# Designing a Helical Binder Against a Bacteriocin Immunity Protein

A phenylalanine stands exposed on a helix of this target, between an alanine and a glutamate. An exposed aromatic ring gives a binder a nonpolar surface to cover, but here polar and charged residues lie close by, so a design has to satisfy both kinds of neighbor. The target is a bacteriocin immunity protein from *Enterococcus*, possibly a single domain of it. Such proteins protect bacteria from bacteriocins, often the ones they make themselves.

Target sequence: MDKEIAISLLEKFKKCLIVSKDQEPIKKVIQELDLTLQDLKVNNYEGITLPIRLSEFTNKVNLAFAFEGLRLSEEQSKSWELLKEAVIKGRQGDRVGLSMLLGIM

The binder was an 84-residue helical miniprotein.

Starting binder sequence: VRERRRELREAFERALAADRDNPSDAEKRYRELEELVDFIERNGLRVDRGLFDVFENILMRAVAHGRPSSDADELRERFLRYLR

Folding the sequences together gives this model.
């Protein structure tokens, strides 16, 4: 997984979440997203460590779905699914698949 | 007063925080997941795909840090019994 692809996916997700930032679960997700972006910009993540770091964020989103009443619009859900699938593939080491997916966008 | 759902949330939050803070202690991370599955079983709880993804992410990091994959496969099968 490429760090710049990861930042792009996170920034895209943040952009579509902002329209709903008055909702408490969304506001918390944005806060966690910002911490993740800051961490990626400051620290060096290589190889499998990058998708593992991103899964800390996706884990928190999954907890918000299960326990905090998080609900996403269709556009927010599309962005979420792209990010989630990229992280899953990155943990499986499918970097070629991730690059092709982002190129299609 | 039913507190099982809140206790489940807290258990997942603790496992996630421990994974973030101390990921290399594979034995302890695995035992915490084992306790989580025991709690789900004991209380007749159900879990969704998102909670499974959280569980799996922590479990696979424990395997990466030395926990045998056969142990992980067995615990995963137990968890999946409660997927709704």
């Amino acid at each position: 997984m490429d760090k710049e692809i990861a930042i792009s996916l996170l920034e895209k997700f943040k952009k579509c979440l902002i329209v709903s930032k008055d909702q408490e679960p969304i506001k918390k997700v944005i806060q966690e997203l910002d911490l993740t972006l800051q961490d990626l910009k400051v620290n060096n993540y290589e190889g499998i460590t990058l998708p593992i770091r991103l899964s800390e964020f996706t884990n928190k989103v999954n907890l918000a779905f299960a326990f905090e009443g998080l609900r996403l619009s269709e556009e927010q859900s599309k962005s979420w699914e792209l990010l989630k699938e990229a992280v899953i593939k990155g943990r499986q080491g499918d970097r070629v698949g991730l690059s092709m997916l982002l190129g299609i966008m | 007063v039913r507190e099982r759902r809140r206790e489940l949330r807290e258990a997942f939050e603790r496992a996630l925080a421990a994974d973030r803070d101390n990921p290399s202690d594979a034995e302890k991370r695995y035992r915490e997941l084992e306790e989580l599955v025991d709690f789900i079983e004991r209380n007749g709880l159900r879990v969704d795909r998102g909670l499974f993804d959280v569980f799996e992410n922590i479990l696979m990091r424990a395997v990466a840090h030395g926990r045998p994959s056969s142990d992980a496969d067995e615990l995963r099968e137990r968890f999946l019994r409660y997927l709704r």

The phenylalanine is the target's Phe67. Around it lay Asn59, Asn62, Leu63, Phe65 and Ala66, with Lys84, Arg91, Asp94 and Arg95 further along the chain. In the starting design, binder helix 1 placed Arg5, Leu8, Arg9 and Phe12 against Phe67, and Leu16 against Asn59 and Leu63. Helix 3 added Leu51 against Ala66 and Phe67, Val54 against Asn59, and Asn57, which hydrogen-bonded to Asn59.

Every structure and every binding outcome below was computed from models; none has been measured. Each mutant was compared with the parent, the best design up to that point.

## R5L, R9A, F12Y, E13P

This mutant, with R5L, R9A, F12Y and E13P all on helix 1, was a far poorer predicted binder than the parent, which was kept. In the parent, Arg5 hydrogen-bonded to the backbone of the target's Ala66, Arg9 paired with Glu68, and Phe12 covered Leu63 and Phe67. Glu13 sat near Glu68, a like charge. The model gave no trustworthy placement for the mutant, so its new contacts cannot be read. Proline disrupts helices, so E13P may have contributed, but the four mutations were not separated.

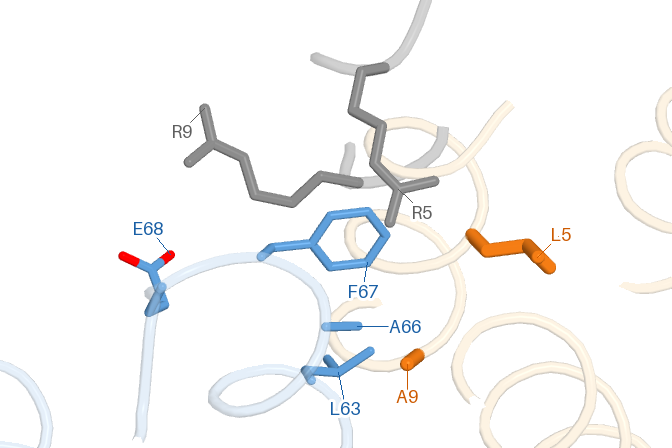
R5L and R9A laid onto the earlier design's pose, with old side chains gray, new ones orange, and the target's Leu63, Ala66, Phe67 and Glu68 blue. In every panel, a dashed line is a polar contact in that particular model; the discussion ignores those that don't recur across predictions.

## L16F, R20I, G50S

L16F and R20I on helix 1, with G50S in the first turn of helix 3, were together predicted to impair binding, and the parent stayed. Leu16 had touched the target's Asn59 and Leu63; Phe16 met Glu56, Asn59 and Lys60 instead. Arg20 had been near Lys60, and Ile20 moved against Glu56. Ser50 made firmer contact with Asn62 than Gly50 had. Asp53 gained a salt bridge with Lys84, and Val54 reached Leu63, while Phe12 lost Leu63. One plausible cost is that the larger ring at position 16 gave up a nonpolar partner for polar and charged ones.

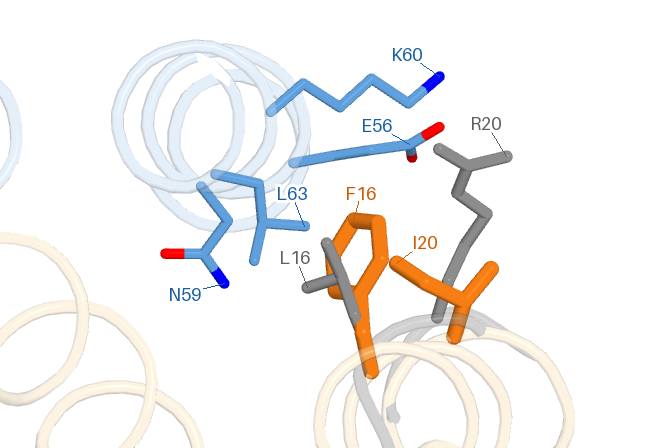
L16F and R20I, with the old binder laid onto the new pose, near the target's Glu56, Asn59, Lys60 and Leu63.

## R5L, L8W, E13W

The mutant carrying R5L, L8W and E13W on helix 1 was expected to be a much weaker binder, so the parent did not change. Arg5 had held the backbone of the target's Ala66, Leu8 had covered Phe67, and Glu13 had faced Glu68. No reliable pose emerged to show what replaced these contacts. Tryptophan is far bulkier than leucine, so crowding at position 8 is a reasonable guess, though the trio cannot be untangled.

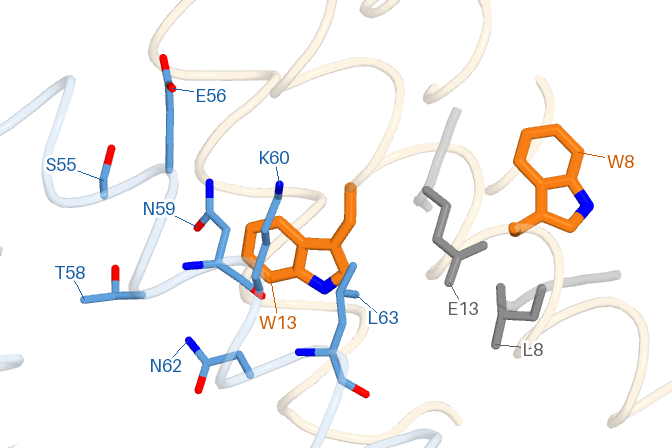
L8W and E13W laid onto the earlier design's pose, with the target's Ser55, Glu56, Thr58, Asn59, Lys60, Asn62 and Leu63.

## E7R, G50P, M60D

Together, E7R on helix 1 and G50P and M60D on helix 3 were predicted to boost binding by a large margin, and this mutant became the parent. Gly50 had only grazed the target's Asn62; Pro50 lay against both Asn62 and Phe65. Met60 had no steady partner, whereas Asp60 came lightly against Arg91. Residue 7 touched nothing steadily before or after. Elsewhere, Asp53 formed a salt bridge with Lys84, Val54 reached Asn62, Arg9 touched more of Glu68, and Asn57 let go of Arg91. Proline's nonpolar ring is a sensible match for Phe65, but its share of the gain was not isolated.

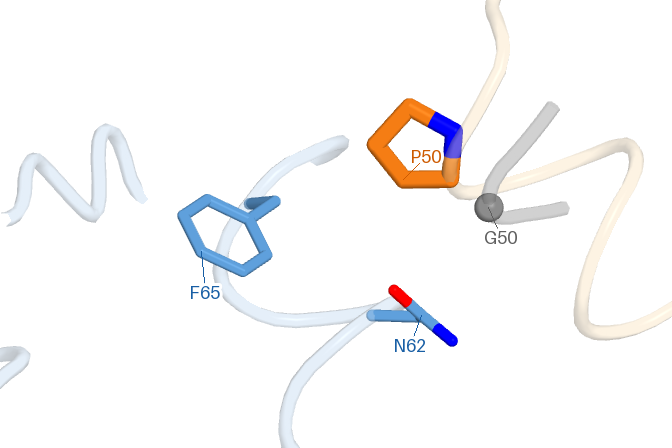
G50P beside the target's Asn62 and Phe65.

## R9L, E34Q, D48N, R61Q

R9L on helix 1, E34Q on helix 2, D48N in the loop before helix 3 and R61Q on helix 3 made a poorer predicted binder, so the parent was retained. Leu9 still covered the target's Phe67 but lost Arg9's salt bridge with Glu68. Gln61 stayed against Arg91 without arginine's like charge, yet gave up Ile52. Position 48 still brushed Ala66, and position 34 had no steady contact. With one charge pair lost and one charge clash relieved, the contacts do not settle the cause.

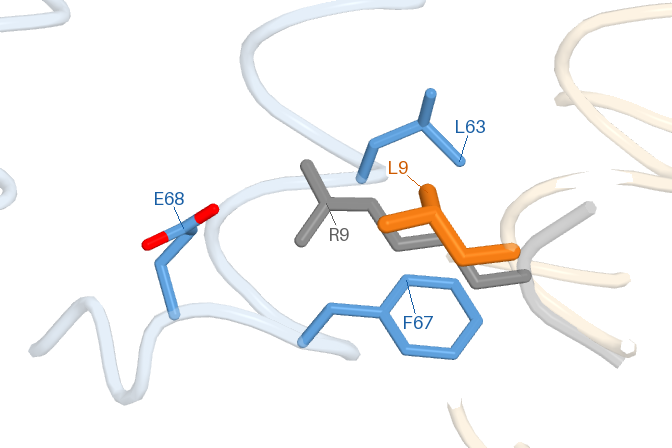
R9L beside the target's Leu63, Phe67 and Glu68.

## R9L, N22H, N57S

With R9L on helix 1, N22H in a loop and N57S on helix 3, the mutant was predicted to bind less well, and the parent stood. Leu9 again kept the target's Phe67 and lost Glu68. His22, like Asn22, touched nothing steadily. Asn57 had hydrogen-bonded to Ser55 and Asn59; Ser57 bonded to Asn59 and Arg91, with its own backbone also bonding to Arg91. Position 57 therefore looked well connected, and the contacts do not clearly explain the decline.

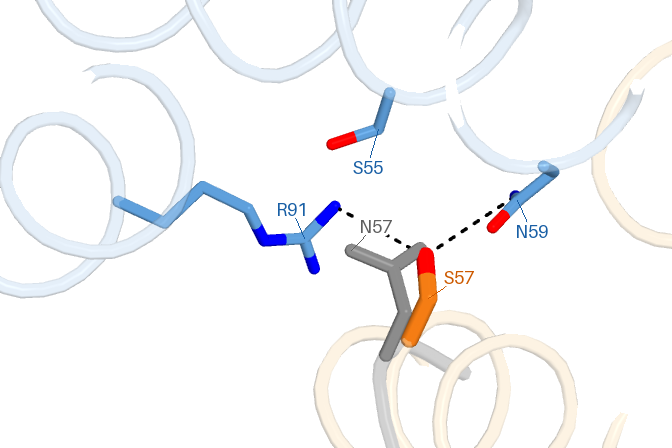
N57S beside the target's Ser55, Asn59 and Arg91.

## L8I, R9H, N57V

L8I and R9H on helix 1, combined with N57V on helix 3, were predicted to be strongly deleterious; the parent was unchanged. Ile8 and His9 both stayed on the target's Phe67, but His9 lost Glu68. Val57 still touched Ser55 and Asn59, without Asn57's hydrogen bonds to them. Val54 exchanged Asn62 for Leu63, and Arg61 moved away from Arg91. Valine's nonpolar side chain cannot hydrogen-bond, which may make it a poor partner for these polar residues, though the other mutations may also have mattered.

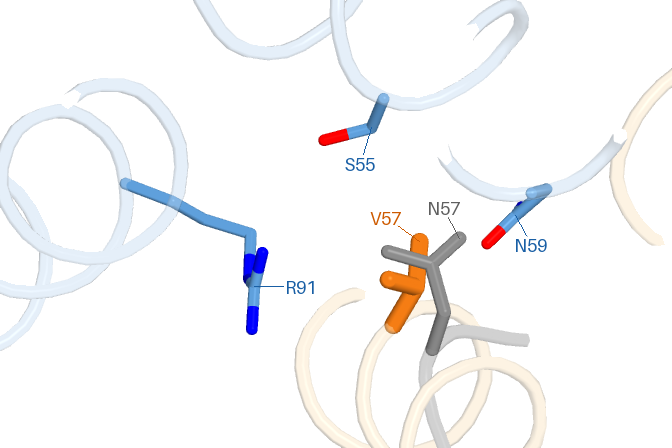
N57V beside the target's Ser55, Asn59 and Arg91.

## D48Y, L51I, V54S

The mutant with D48Y in the loop and L51I and V54S on helix 3 was a much poorer predicted binder, leaving the parent in place. Leu51 had covered the target's Ala66 and Phe67, Val54 had touched Asn59 and Asn62, and Asp48 had skimmed Ala66. The model could not place this mutant with confidence. Isoleucine is as nonpolar as leucine but branches differently, so shape may matter at position 51; this group cannot prove it.

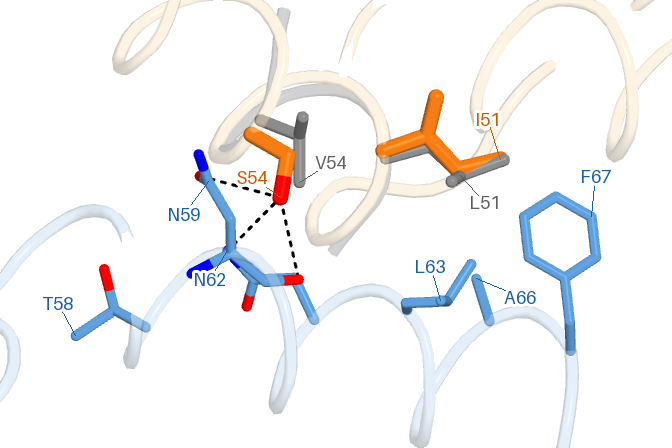
L51I and V54S near the target's Thr58, Asn59, Asn62, Leu63, Ala66 and Phe67.

## E13K, D48G, L51F

Predicted binding was greatly diminished by the combination of E13K on helix 1, D48G in the loop and L51F on helix 3, and the parent held. Glu13 had made slight contact with the target's Leu63, Asp48 had brushed Ala66, and Leu51 had covered Ala66 and Phe67. The mutant's own interface was too uncertain to interpret. Phenylalanine is nonpolar but larger than leucine, so it may have been too big for this spot.

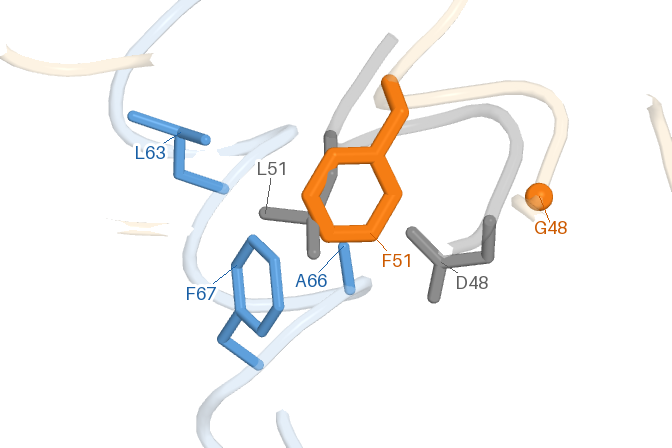
D48G and L51F near the target's Leu63, Ala66 and Phe67.

## R5Q, L16E, L51R, V54F

R5Q and L16E on helix 1, with L51R and V54F on helix 3, gave a mutant expected to be a far weaker binder, so the parent remained. All four positions had been in contact: Arg5 with Ala66 and Phe67 of the target, Leu16 with Asn59 and Leu63, Leu51 with Ala66 and Phe67, and Val54 with Asn59 and Asn62. No dependable complex was modelled afterward. Putting charges at 16 and 51, beside nonpolar target residues, probably hurt, but the shares are unknown.

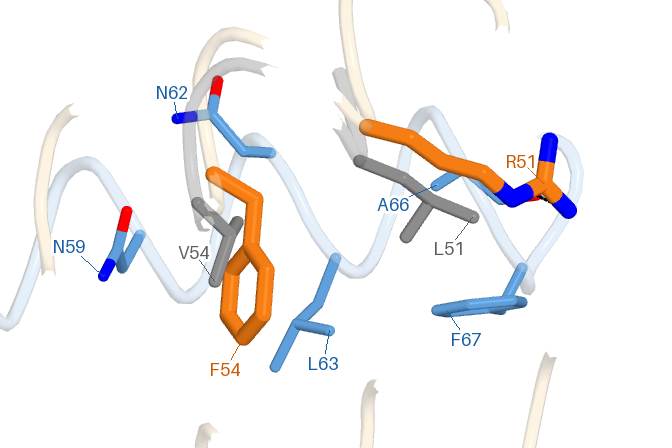
L51R and V54F near the target's Asn59, Asn62, Leu63, Ala66 and Phe67.

## F12M, E13P, P50Q

F12M and E13P on helix 1, plus P50Q at the start of helix 3, were predicted to be severely deleterious, and the parent was kept. Phe12 and Glu13 had made only slight contact with the target's Leu63, while Pro50 had covered Asn62 and Phe65. The mutant had no pose worth reading. A helix-disrupting proline at 13 and the loss of a nonpolar ring at 50 are both plausible causes.

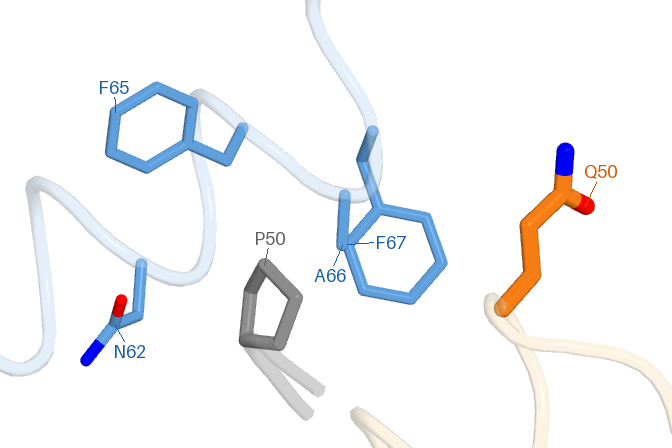
P50Q laid onto the earlier design's pose, with the target's Asn62, Phe65, Ala66 and Phe67.

## D19A, E56D, N57S

D19A on helix 1, with E56D and N57S on helix 3, was predicted to improve binding, and the mutant became the new parent. Positions 19 and 56 had no steady target contact before or after. Ser57 kept the hydrogen bond to the target's Asn59 but lost the one to Ser55. Nearby, Val54 gained Leu63, and Arg61 no longer crowded Arg91. These shifts are modest, and they do not show which mutation helped.

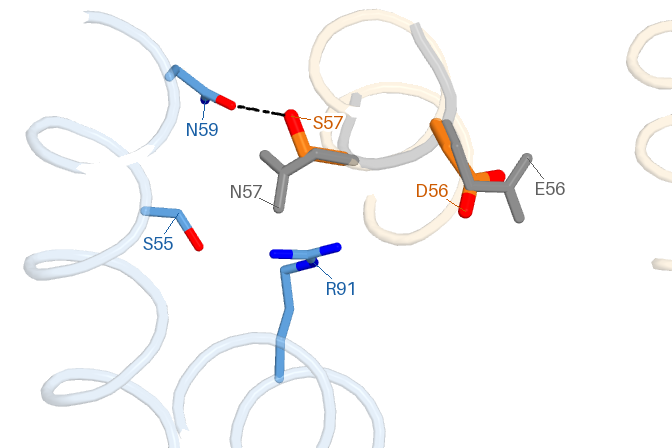
E56D and N57S near the target's Ser55, Asn59 and Arg91.

## P50K, D53N, D60E

Three helix 3 mutations, P50K, D53N and D60E, made a far poorer predicted binder, and the parent was retained. Lys50 still touched the target's Asn62 and Phe65, and Glu60 preserved the salt bridge with Arg91. Asn53, however, lost Asp53's salt bridge with Lys84 and only skimmed Asn59 and Asn62. Phe12 gained Leu63 and Phe67, while Arg20 came near the like-charged Lys60. Neutral asparagine cannot replace aspartate's charge, which may be part of the cost.

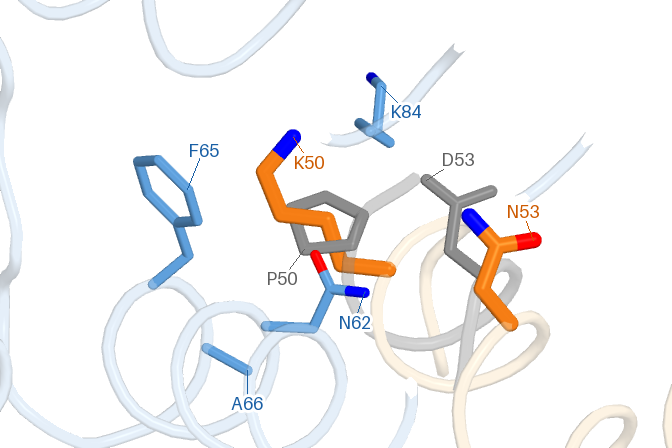
P50K and D53N near the target's Asn62, Phe65, Ala66 and Lys84.

## L8F, E13R, D48N, D60S

L8F and E13R on helix 1, D48N in the loop and D60S on helix 3 were together predicted to impair binding severely, so the parent stayed. Phe8 lost Leu8's contact with the target's Phe67, Arg13 only grazed Glu68, and Asn48 touched Ala66 more lightly. Ser60 lost the salt bridge with Arg91, and Arg9 lost the one with Glu68. Ser57 did gain a hydrogen bond to Arg91. Uncharged serine cannot pair with arginine as aspartate does, a likely but unisolated contribution.

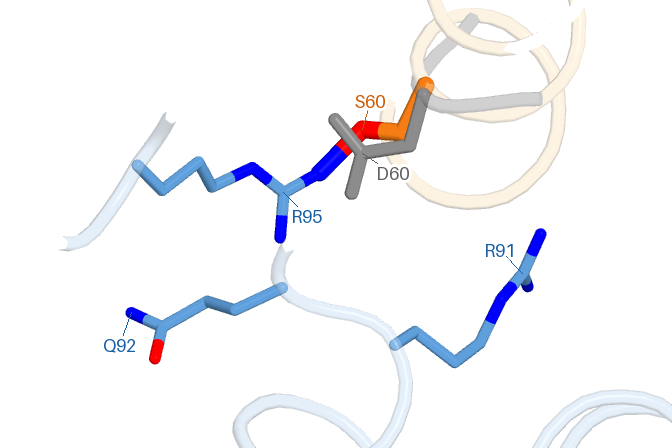
D60S beside the target's Arg91, Gln92 and Arg95.

## L16K, D48E, L51A, D60L

The mutant with L16K on helix 1, D48E in the loop, and L51A and D60L on helix 3 was expected to be a much weaker binder; the parent did not change. Lys16 kept the target's Leu63 but lost Asn59. Ala51 lightly touched Ala66 and no longer reached Phe67. Glu48 lost Ala66, and Leu60 swapped the Arg91 salt bridge for contact with Arg95. Asp53 also lost Lys84, although Phe12 gained Leu63 and Phe67. Alanine's small side chain probably covered too little nonpolar surface.

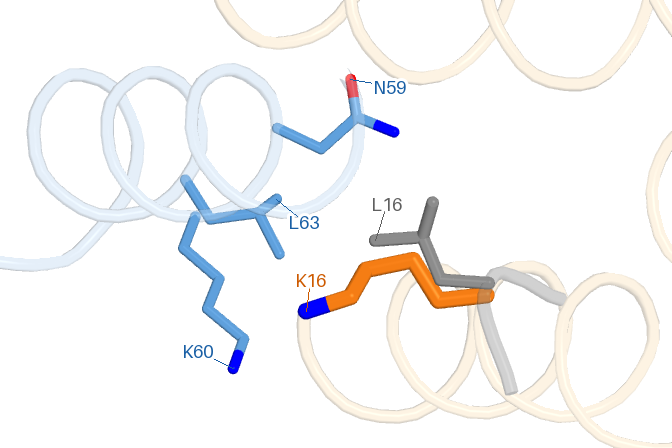
L16K beside the target's Asn59, Lys60 and Leu63.

## V1S, R9L, A18V, D48N

V1S at the N-terminus, R9L and A18V on helix 1, and D48N in the loop were together predicted to be beneficial, and this mutant became the parent. Leu9 stayed on the target's Phe67 without the Glu68 salt bridge, and Asn48 touched Ala66 more lightly. Positions 1 and 18 had no steady contact, and Leu16 lost Leu63. The contacts show losses rather than gains, so they do not explain the improvement. R9L had twice appeared in poorer predicted binders, so its companions or the changed background may matter.

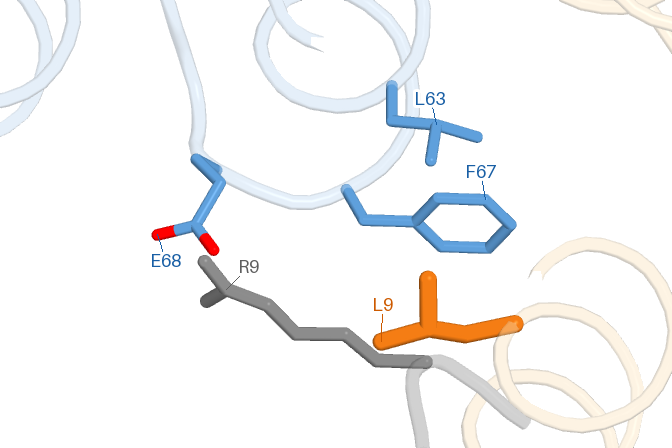
R9L beside the target's Leu63, Phe67 and Glu68.

## F12Q, R61I, A64Q

F12Q on helix 1, with R61I and A64Q on helix 3, made a far poorer predicted binder, and the parent was kept. The whole binder shifted on the target. Ile61 kept Ile52 but lost Arg61's salt bridge with Asp94, while Gln64 newly met Ile48 and Ile52. Gln12 touched Phe67, but Leu8 and Leu9 left it, and Arg5 lost its bond to the Ala66 backbone. Placing polar glutamine against two isoleucines may have favored the shift.

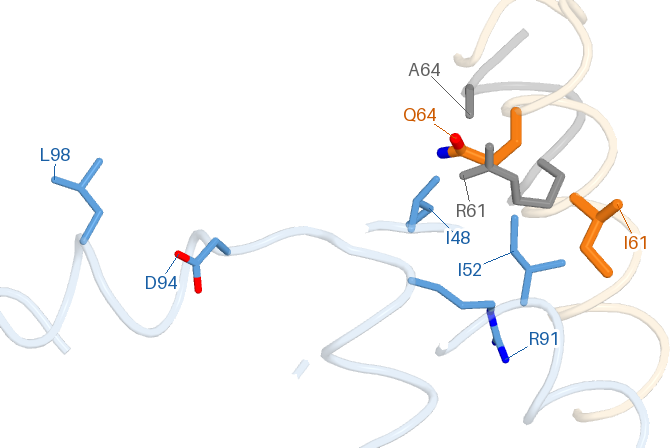
R61I and A64Q near the target's Ile48, Ile52, Arg91, Asp94 and Leu98.

## R5Q, L9Q, S57H

R5Q and L9Q on helix 1 and S57H on helix 3 were predicted to diminish binding, so the parent remained. Gln5 lost the hydrogen bond to the backbone of the target's Ala66 and only skimmed Phe67. Gln9 still covered Phe67. His57 kept its hydrogen bond to Asn59 and added contact with Ser55 and Arg91, while Leu16 gained Leu63 and Val54 lost it. Glutamine is shorter than arginine and uncharged, which may explain the lost bond at position 5.

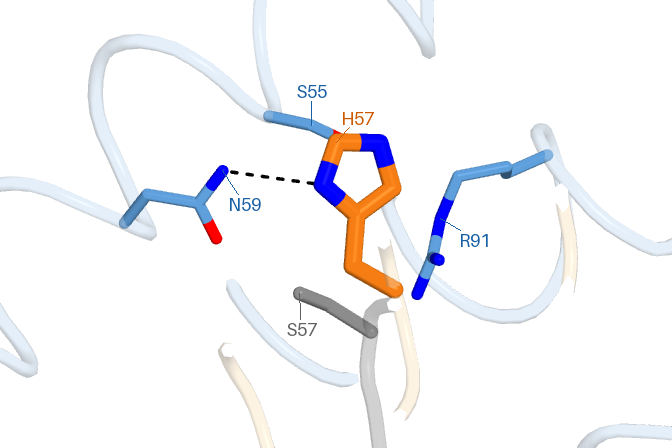
S57H beside the target's Ser55, Asn59 and Arg91.

## The best design

The best predicted binder was the parent that came from V1S, R9L, A18V and D48N. It is expected to bind far better than the starting design, and its modelled interface is confident.

Final binder sequence: SRERRRRLLEAFERALAVARDNPSDAEKRYRELEELVDFIERNGLRVNRPLFDVFDSILDRAVAHGRPSSDADELRERFLRYLR

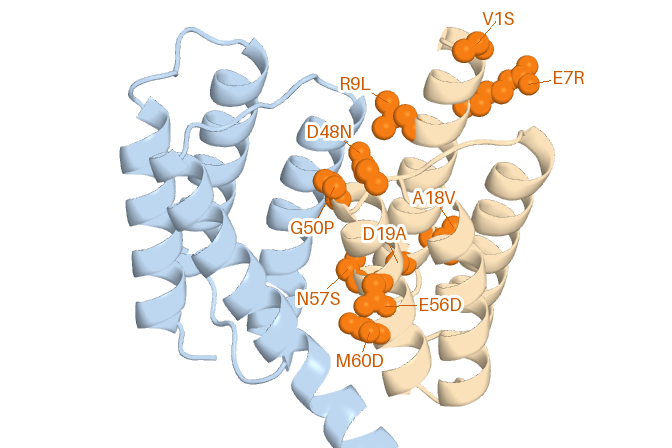
The whole final complex, with the target pale blue, the binder pale orange, and the side chains that differ from the start as orange spheres.

## What this target wants from a binder

The predictions favor a nonpolar patch on Phe67 and its neighbors, ringed by well-placed charges. Binder positions 8 and 51 carried leucine throughout the successful line, and every mutant that replaced either was much poorer. Leucine is also the safest choice at 16, where phenylalanine, glutamate and lysine all came in poorer groups. Valine suits 54, and proline suits 50, against the target's Asn62 and Phe65. At 9, leucine covers Phe67 in the best design, but its record depended on its companions.

Among polar positions, arginine at 5 is favored for its hydrogen bond to the Ala66 backbone. Aspartate is favored at 53, facing Lys84, and at 60, facing Arg91 and Arg95; even glutamate at 60 came in a much poorer group. Arginine at 61 pairs with Asp94 while touching Ile52. Position 57 wants a small side chain that can hydrogen-bond to Asn59, such as serine.

The predictions advise against proline in the middle of helix 1, charge or excess bulk at position 51, and changes to Phe12 or Glu13, even though those two touch little. Most of these mutations were made in groups, so each lesson is a strong hint to be tested one mutation at a time.